The starting design is an antibody Fv that sits across helices and neighboring loops of a Streptomyces RidA family protein. All structures and binding changes here come from a computer model's assessment of predicted interfaces, not from measurement.

Target: MTSEAVRRVQSGSPWEESFGFARAVAAGDHVVVAGTTAFKGDVLYGDGDPYEQTKVAFTTALEAIGEFGLGIESVTRTRVHLAHSRDVDAVGRAHKELFDAVRPVTTLLVVQGFMDSRVLVSVELEAFRGQ

Starting design: VH: EVQLQESGPSLVKPSQTLSLTCSVTGDSIKYLEWSWIRKFPGNKLEYMGYIWPEGIIYYHPSLKSRISITRDTSKNQYYLQLNSVTTEDTATYYCARLSLDYWGQGTSVTVSS VL: DIVLTQSPATLSVTPGDSVSLSCRASQSVSYALHWYQQKSHESPRLLIKYASKLESGIPSRFSGSGSGTDFTLSINSVETEDFGMYFCQQRYDTTNTFGGGTKLEIK

Backbone model:
Amino acid sequence: MTSEAVRRVQSGSPWEESFGFARAVAAGDHVVVAGTTAFKGDVLYGDGDPYEQTKVAFTTALEAIGEFGLGIESVTRTRVHLAHSRDVDAVGRAHKELFDAVRPVTTLLVVQGFMDSRVLVSVELEAFRGQ
Amino acid sequence: EVQLQESGPSLVKPSQTLSLTCSVTGDSIKYLEWSWIRKFPGNKLEYMGYIWPEGIIYYHPSLKSRISITRDTSKNQYYLQLNSVTTEDTATYYCARLSLDYWGQGTSVTVSS
Amino acid sequence: DIVLTQSPATLSVTPGDSVSLSCRASQSVSYALHWYQQKSHESPRLLIKYASKLESGIPSRFSGSGSGTDFTLSINSVETEDFGMYFCQQRYDTTNTFGGGTKLEIK
Repeated sequence: MTSEAVRRVQSGSPWEESFGFARAVAAGDHVVVAGTTAFKGDVLYGDGDPYEQTKVAFTTALEAIGEFGLGIESVTRTRVHLAHSRDVDAVGRAHKELFDAVRPVTTLLVVQGFMDSRVLVSVELEAFRGQ
Repeated sequence: EVQLQESGPSLVKPSQTLSLTCSVTGDSIKYLEWSWIRKFPGNKLEYMGYIWPEGIIYYHPSLKSRISITRDTSKNQYYLQLNSVTTEDTATYYCARLSLDYWGQGTSVTVSS
Repeated sequence: DIVLTQSPATLSVTPGDSVSLSCRASQSVSYALHWYQQKSHESPRLLIKYASKLESGIPSRFSGSGSGTDFTLSINSVETEDFGMYFCQQRYDTTNTFGGGTKLEIK
């Protein structure tokens, strides 16, 4: 029961290989995307800018569901983890600008931090292939 | 190194359309928010709008009826179009990343008969 | 629209003086307040983001403080290269409004 019912996408990140996980997984009509930051390769976008980090992280996660033929309109849930409570308004603005037309359910949490101290935001998303 | 460069006409007649190009090198416009800003005589700055991946676009409400921001990712360029200009649109126009760590040099546009 | 009022409009100082520039918002912008410098014939340069975060490459004599409606840019021991215009910007809502600016000039 290898990959025929479940499809996986890797992004080449060292963390995926080192910890044994995928960028995104499609199990039938349900797609999930791993925790995603504003890193593109070795480059962090939006250093010191939680608004930009949120937008870049979600854009990257949306690209991952695009590998399964899904777009932003298929997103059913977002999860947002932020390192500092003071950044909540910037993160909320970014989320609203991206998703106001879609209105996924969401969870927003303040967390202790991330592996790289410059990361202000990490996101996850889930999508569903309707119809 | 990221560089932005504005180009377009320096003189536009009233009622015409102002069209400007921002050429970006050193970064891809696919992944970030790319903005237009202008500075009026008297040092007043106005944020005009942005374009973002997946076609998400923002226009300042005061300009919404006249402004269009578009892009061509194959040329790594984005564009400003401002319709029905008046002398009040005379300004220096800048392109910038919204993180605002990189700005173009600016291009001066005069609207006059 | 969120209005940002900068004061004073002009500040005349001698190199070596320490100065503070004020930006007051018409409503709370939380921490979403940024500071830019624009010297003659140059594009604006980001100095401070999110009220107090110094941009990489900006001298440590610049600092920012405040939240909500009242914000301050401080320059400790002004250098000759610091003269020019200083603008605040809110990035709390999508209008991204700028203040009217403060001109820092040599006395």

Numbering is sequential along each chain. Antibody residues are marked heavy or light, and the rest belong to the target. The heavy chain lies against Tyr45, Lys55, Thr59 and Leu98, while the light chain meets Asp49, Arg86, Asp89 and Arg93. Each round modifies the template, the best design so far, and is compared with it.

## Round 1: Both chains

What happens with arginine in place of heavy Tyr31, tyrosine in place of heavy Leu98, asparagine in place of light Tyr31 and arginine in place of light Tyr92? The original tyrosines touch Lys40, Arg86 and Asp89, respectively; the leucine has no steady partner.

Prediction: The variant is predicted to bind far worse and is dropped. It cannot be placed reliably on the target, so contacts cannot identify the cause.

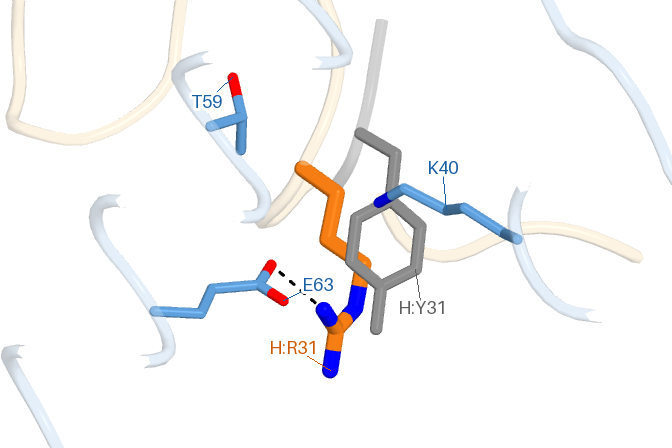
Arginine (orange) in place of heavy Tyr31 (gray), with target Lys40, Thr59 and Glu63 (blue). Each close-up shows one of several predicted models, with close polar atoms joined by dashes; some don't hold up in repeat predictions, and the text doesn't count them.

## Round 2: Light 52

Light Ser52 grazes Arg86. How does aspartate fare in its place?

Prediction: The substitution is computed to be favorable and enters the template. Aspartate forms a salt bridge with Arg86, and this pairing of opposite charges probably explains the gain.

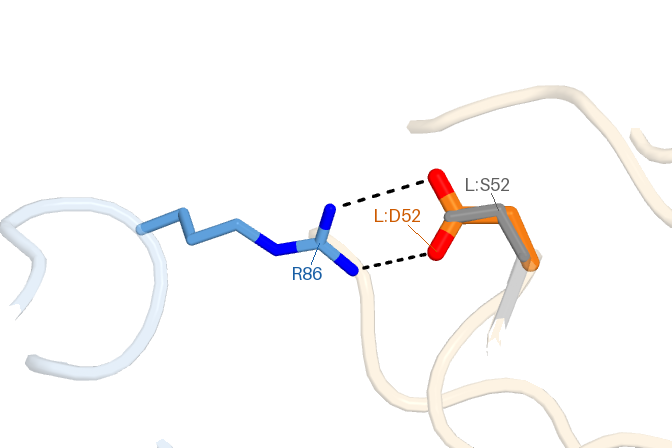
Aspartate in place of light Ser52, beside target Arg86.

## Round 3: Light 96

Light Asn96 hydrogen-bonds to Arg93. What does leucine do in its place?

Prediction: Predicted affinity is lower, so asparagine stays. Leucine only brushes Arg93, and the backbone of light Asp93 also loses its bond to that arginine, which seems to need a polar partner.

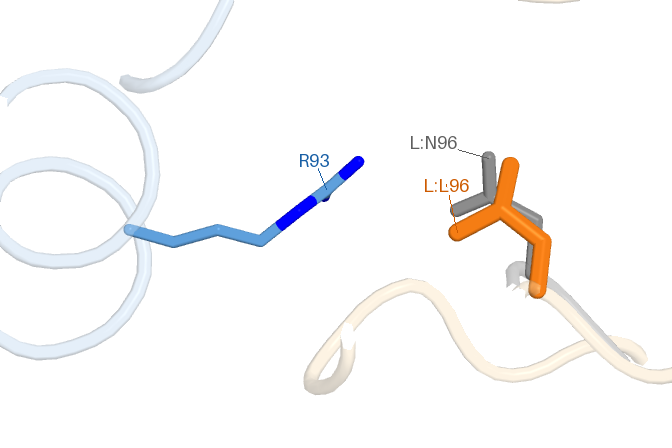
Leucine in place of light Asn96, beside target Arg93.

## Round 4: Light 51

What about threonine in place of light Ala51, which makes no consistent target contact?

Prediction: Computed binding is essentially unchanged, and alanine remains. Threonine just reaches Arg86, apparently too lightly to matter.

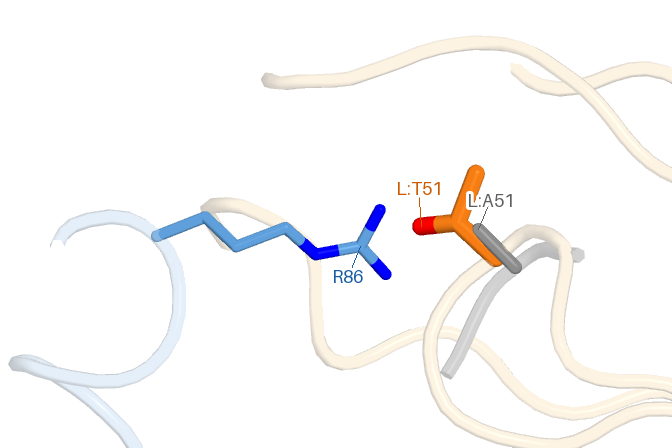
Threonine in place of light Ala51, near target Arg86.

## Round 5: Light 50

Light Tyr50 rests against Asp49, Pro50 and Ala90, hydrogen-bonding to Asp49 and, through its backbone, to Arg86. What if phenylalanine takes its place?

Prediction: The two are about level in silico, and tyrosine stays. Only the hydrogen bond to Asp49 disappears, suggesting that the hydroxyl adds little.

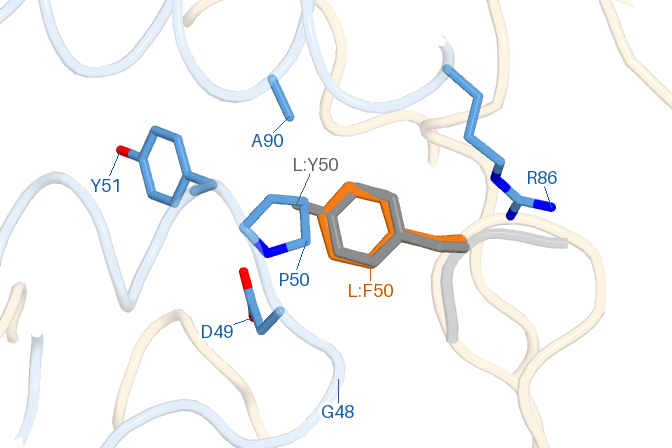
Phenylalanine in place of light Tyr50, with target Asp49, Pro50, Arg86 and Ala90.

## Round 6: Heavy 32

Heavy Leu32 leans on Tyr45. What comes of proline in its place?

Prediction: This design is predicted to bind better and becomes the template. Proline also touches Tyr45, so contacts do not explain the gain. Its ring restricts the backbone and may steady the loop.

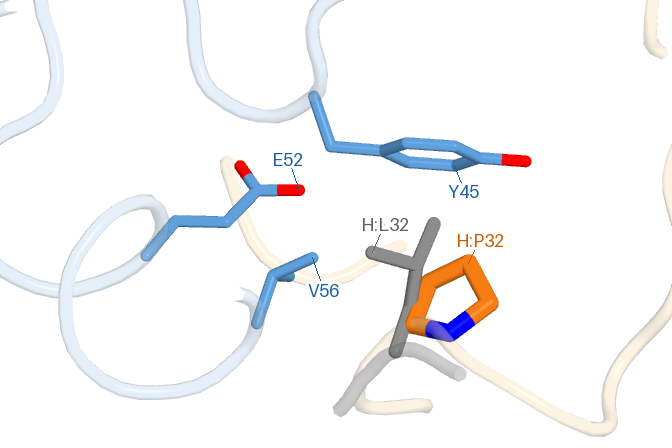
Proline in place of heavy Leu32, with target Tyr45, Glu52 and Val56.

## Round 7: Heavy 32 again

How does methionine do in place of heavy Pro32, against Tyr45?

Prediction: It underperforms in silico, and proline is kept. Methionine reaches Glu52 as well as Tyr45, so loop shape may matter more here than added contact.

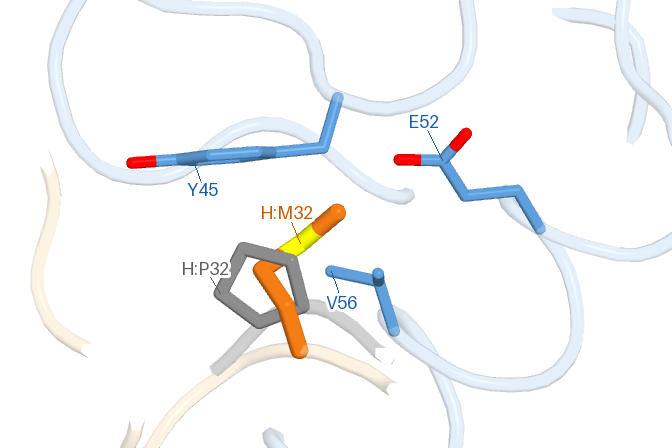
Methionine in place of heavy Pro32, with target Tyr45, Glu52 and Val56.

## Round 8: Three loops

Heavy Pro53 has no stable contact, heavy Glu54 skims Thr59 and Leu62, heavy Ser99 hydrogen-bonds to Asp49, and light Asn96 to Arg93. What follows from isoleucine, glutamine, glycine and glutamate in their respective places?

Prediction: Predicted affinity is higher, and all four join the template. Light Glu96 forms a salt bridge with Arg93 and heavy Gln54 settles against Leu62, while heavy Ile53 and heavy Gly99 make only glancing contacts. Heavy Pro32 trades Tyr45 for Val56 and Thr59. The salt bridge plausibly helps, but no substitution can be credited alone.

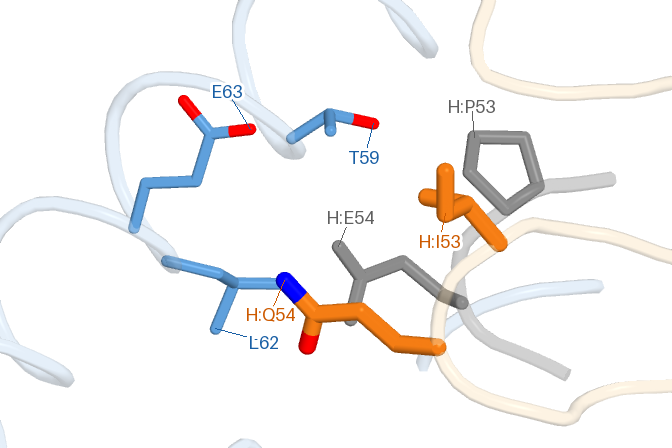
Glutamine in place of heavy Glu54 and isoleucine in place of heavy Pro53, with target Thr59, Leu62 and Glu63.

## Round 9: Heavy 98

Heavy Leu98 now nestles against Tyr51, Glu52 and Lys55. What is the effect of phenylalanine in its place?

Prediction: It is computed to be strongly unfavorable, so leucine stays. Phenylalanine loses Lys55, and contacts shift nearby, with heavy Lys30 losing its backbone bond to Lys40. The ring may be too bulky.

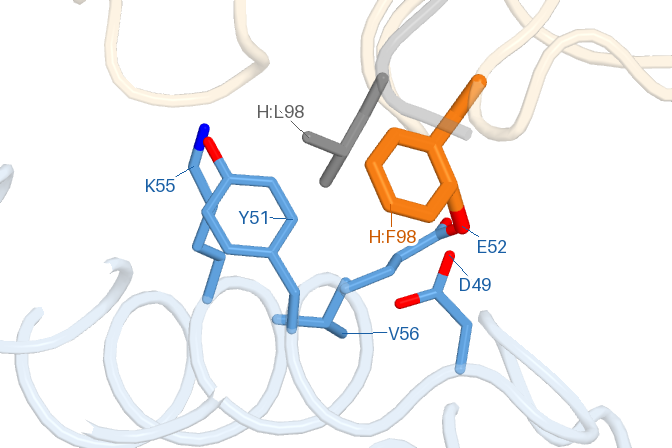
Phenylalanine in place of heavy Leu98, with target Tyr51, Glu52 and Lys55.

## Round 10: Heavy 52

Heavy Trp52 hydrogen-bonds to Thr59 and lies against it and target Leu62, Ile72 and Leu98. How does histidine compare in its place?

Prediction: Modelled affinity is about the same, and tryptophan remains. Histidine keeps the Thr59 bond and touches target Leu98, so reaching Leu62 and Ile72 appears dispensable.

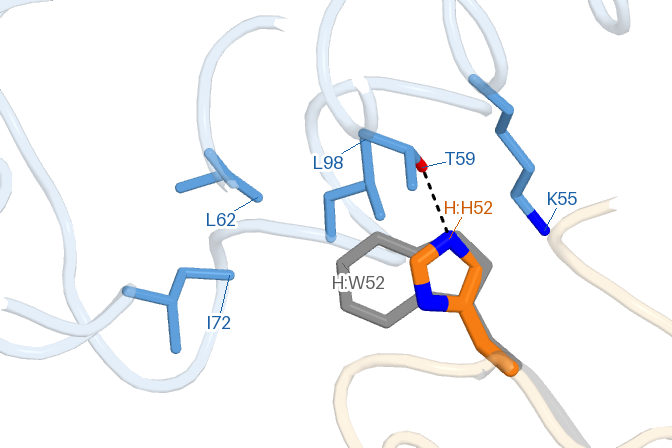
Histidine in place of heavy Trp52, with target Thr59, Leu62, Ile72 and Leu98.

## Round 11: Tyrosines and isoleucines

Heavy Tyr31 touches Tyr45, heavy Ile53 grazes Thr59, heavy Ile56 meets target Leu98, and light Tyr50 covers Asp49, Pro50 and Ala90. What happens with leucine, leucine, asparagine and serine in their respective places?

Prediction: The combination is far inferior by the score and is discarded. Light Ser50 bonds to the Gly48 backbone but gives up the ring's packing, and heavy Asn56 leaves target Leu98. The leucines largely keep the earlier contacts. Lost nonpolar packing is a likely cause, though individual effects cannot be separated.

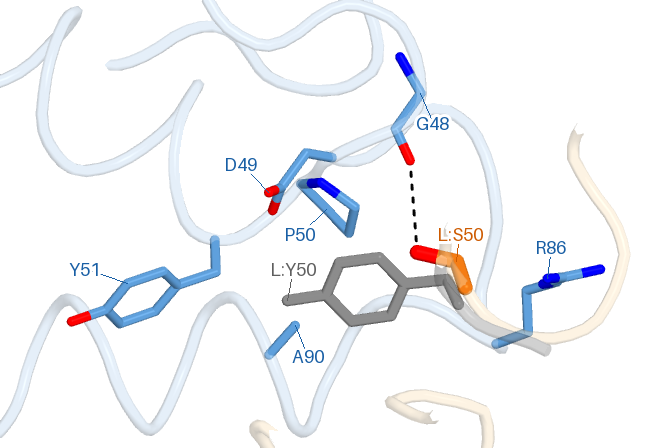
Serine in place of light Tyr50, with target Gly48, Asp49, Pro50 and Ala90.

## Round 12: Light 94

Light Thr94 touches and hydrogen-bonds to Glu97. What does tyrosine bring in its place?

Prediction: Predicted affinity is much lower, and threonine is retained. Tyrosine meets Glu97 without the hydrogen bond, and heavy Tyr50 loses its bond to Lys55. The large ring probably disturbs this polar network.

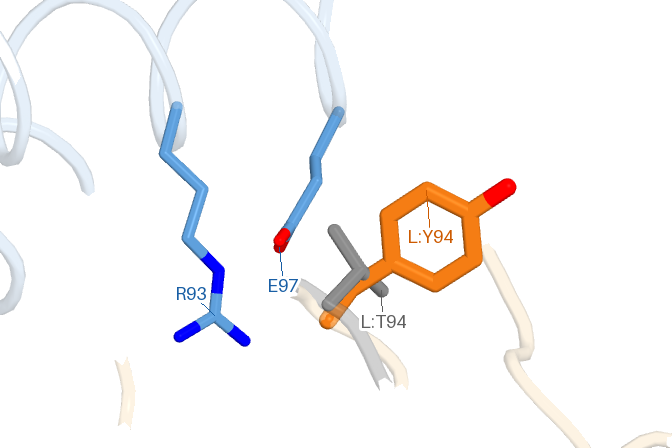
Tyrosine in place of light Thr94, with target Arg93 and Glu97.

## Round 13: Light 91

Light Arg91 lies against Tyr51 and bonds through its backbone to Arg93, close to that residue's like charge. What about tryptophan in its place?

Prediction: It underperforms by a wide margin in silico, so arginine stays. Both contacts persist and the like-charge pairing is gone, leaving no local explanation. Heavy-chain contacts with Lys40, Thr59 and Ile72 are lost, hinting that the bulky ring shifts the antibody.

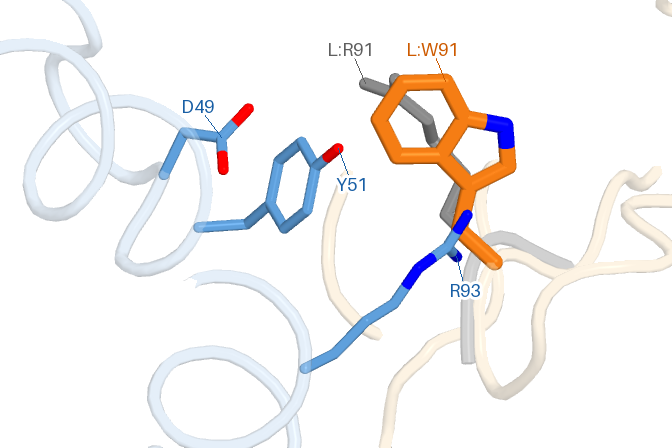
Tryptophan in place of light Arg91, with target Asp49, Tyr51 and Arg93.

## Round 14: Light 50 again

How does histidine fare in place of light Tyr50, over Asp49, Pro50 and Ala90?

Prediction: The variant is predicted to bind worse and is set aside. Histidine keeps Pro50 and gains a hydrogen bond to Asp87, but loses Asp49 and Ala90. Since phenylalanine is tolerated, this patch seems to prefer a larger, less polar ring.

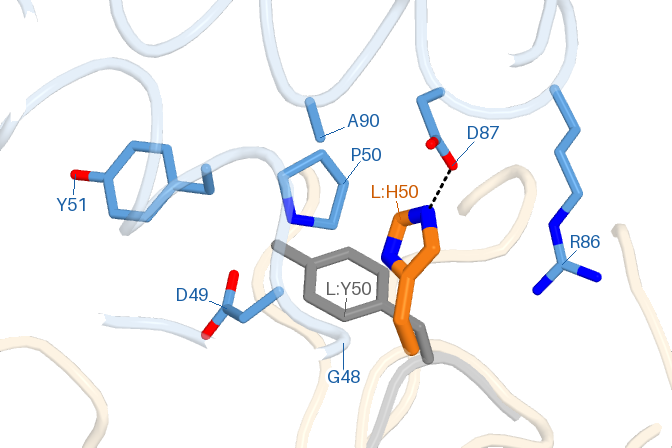
Histidine in place of light Tyr50, with target Asp49, Pro50, Asp87 and Ala90.

## Round 15: Changes of charge

Heavy Glu33 forms a salt bridge with Lys55, heavy Trp52 spans Thr59 and nearby nonpolar residues, light Tyr31 touches Arg86, and light Lys53 bonds to the Gly48 backbone. What results from isoleucine, arginine, aspartate and leucine in their respective places?

Prediction: The set is computed to be highly unfavorable, and the template stands. No dependable binding arrangement emerges, so blaming the removed salt bridge or a charge on the nonpolar patch is conjecture.

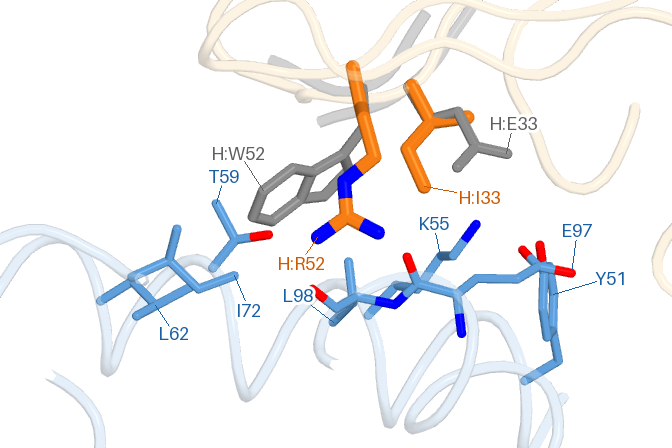
Arginine in place of heavy Trp52 and isoleucine in place of heavy Glu33, laid onto the template's pose near target Lys55, Thr59 and Leu98.

## The resulting design

The best design carries the substitutions from rounds 2, 6 and 8. Its interface is modelled with confidence, and it is predicted to bind far better than the start.

Final design: VH: EVQLQESGPSLVKPSQTLSLTCSVTGDSIKYPEWSWIRKFPGNKLEYMGYIWIQGIIYYHPSLKSRISITRDTSKNQYYLQLNSVTTEDTATYYCARLGLDYWGQGTSVTVSS VL: DIVLTQSPATLSVTPGDSVSLSCRASQSVSYALHWYQQKSHESPRLLIKYADKLESGIPSRFSGSGSGTDFTLSINSVETEDFGMYFCQQRYDTTETFGGGTKLEIK

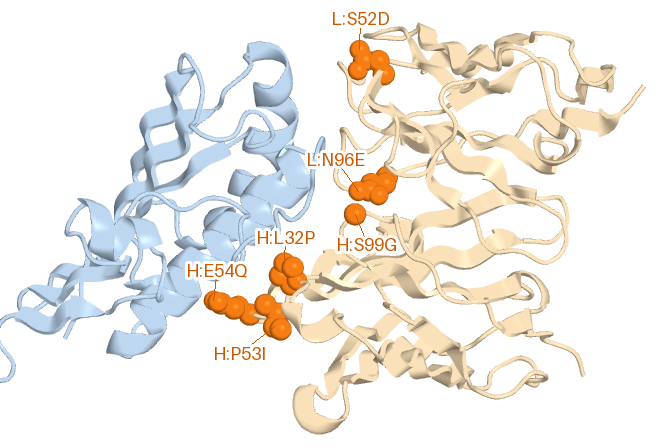
The final complex, with the target pale blue, the antibody pale orange and side chains that differ from the start as orange spheres.

The predictions favor acidic partners for the target's basic residues. The clearest case is light Asp52 with Arg86; light Glu96 with Arg93 and heavy Glu33 with Lys55 fit the pattern but are not tested alone. They also favor tyrosine or phenylalanine at light 50, proline at heavy 32, and a hydrogen-bonding ring, tryptophan or histidine, at heavy 52.

They argue against leucine at light 96, and against bulky aromatics in place of heavy Leu98, light Arg91 or light Thr94, where the existing side chains appear to fit more comfortably.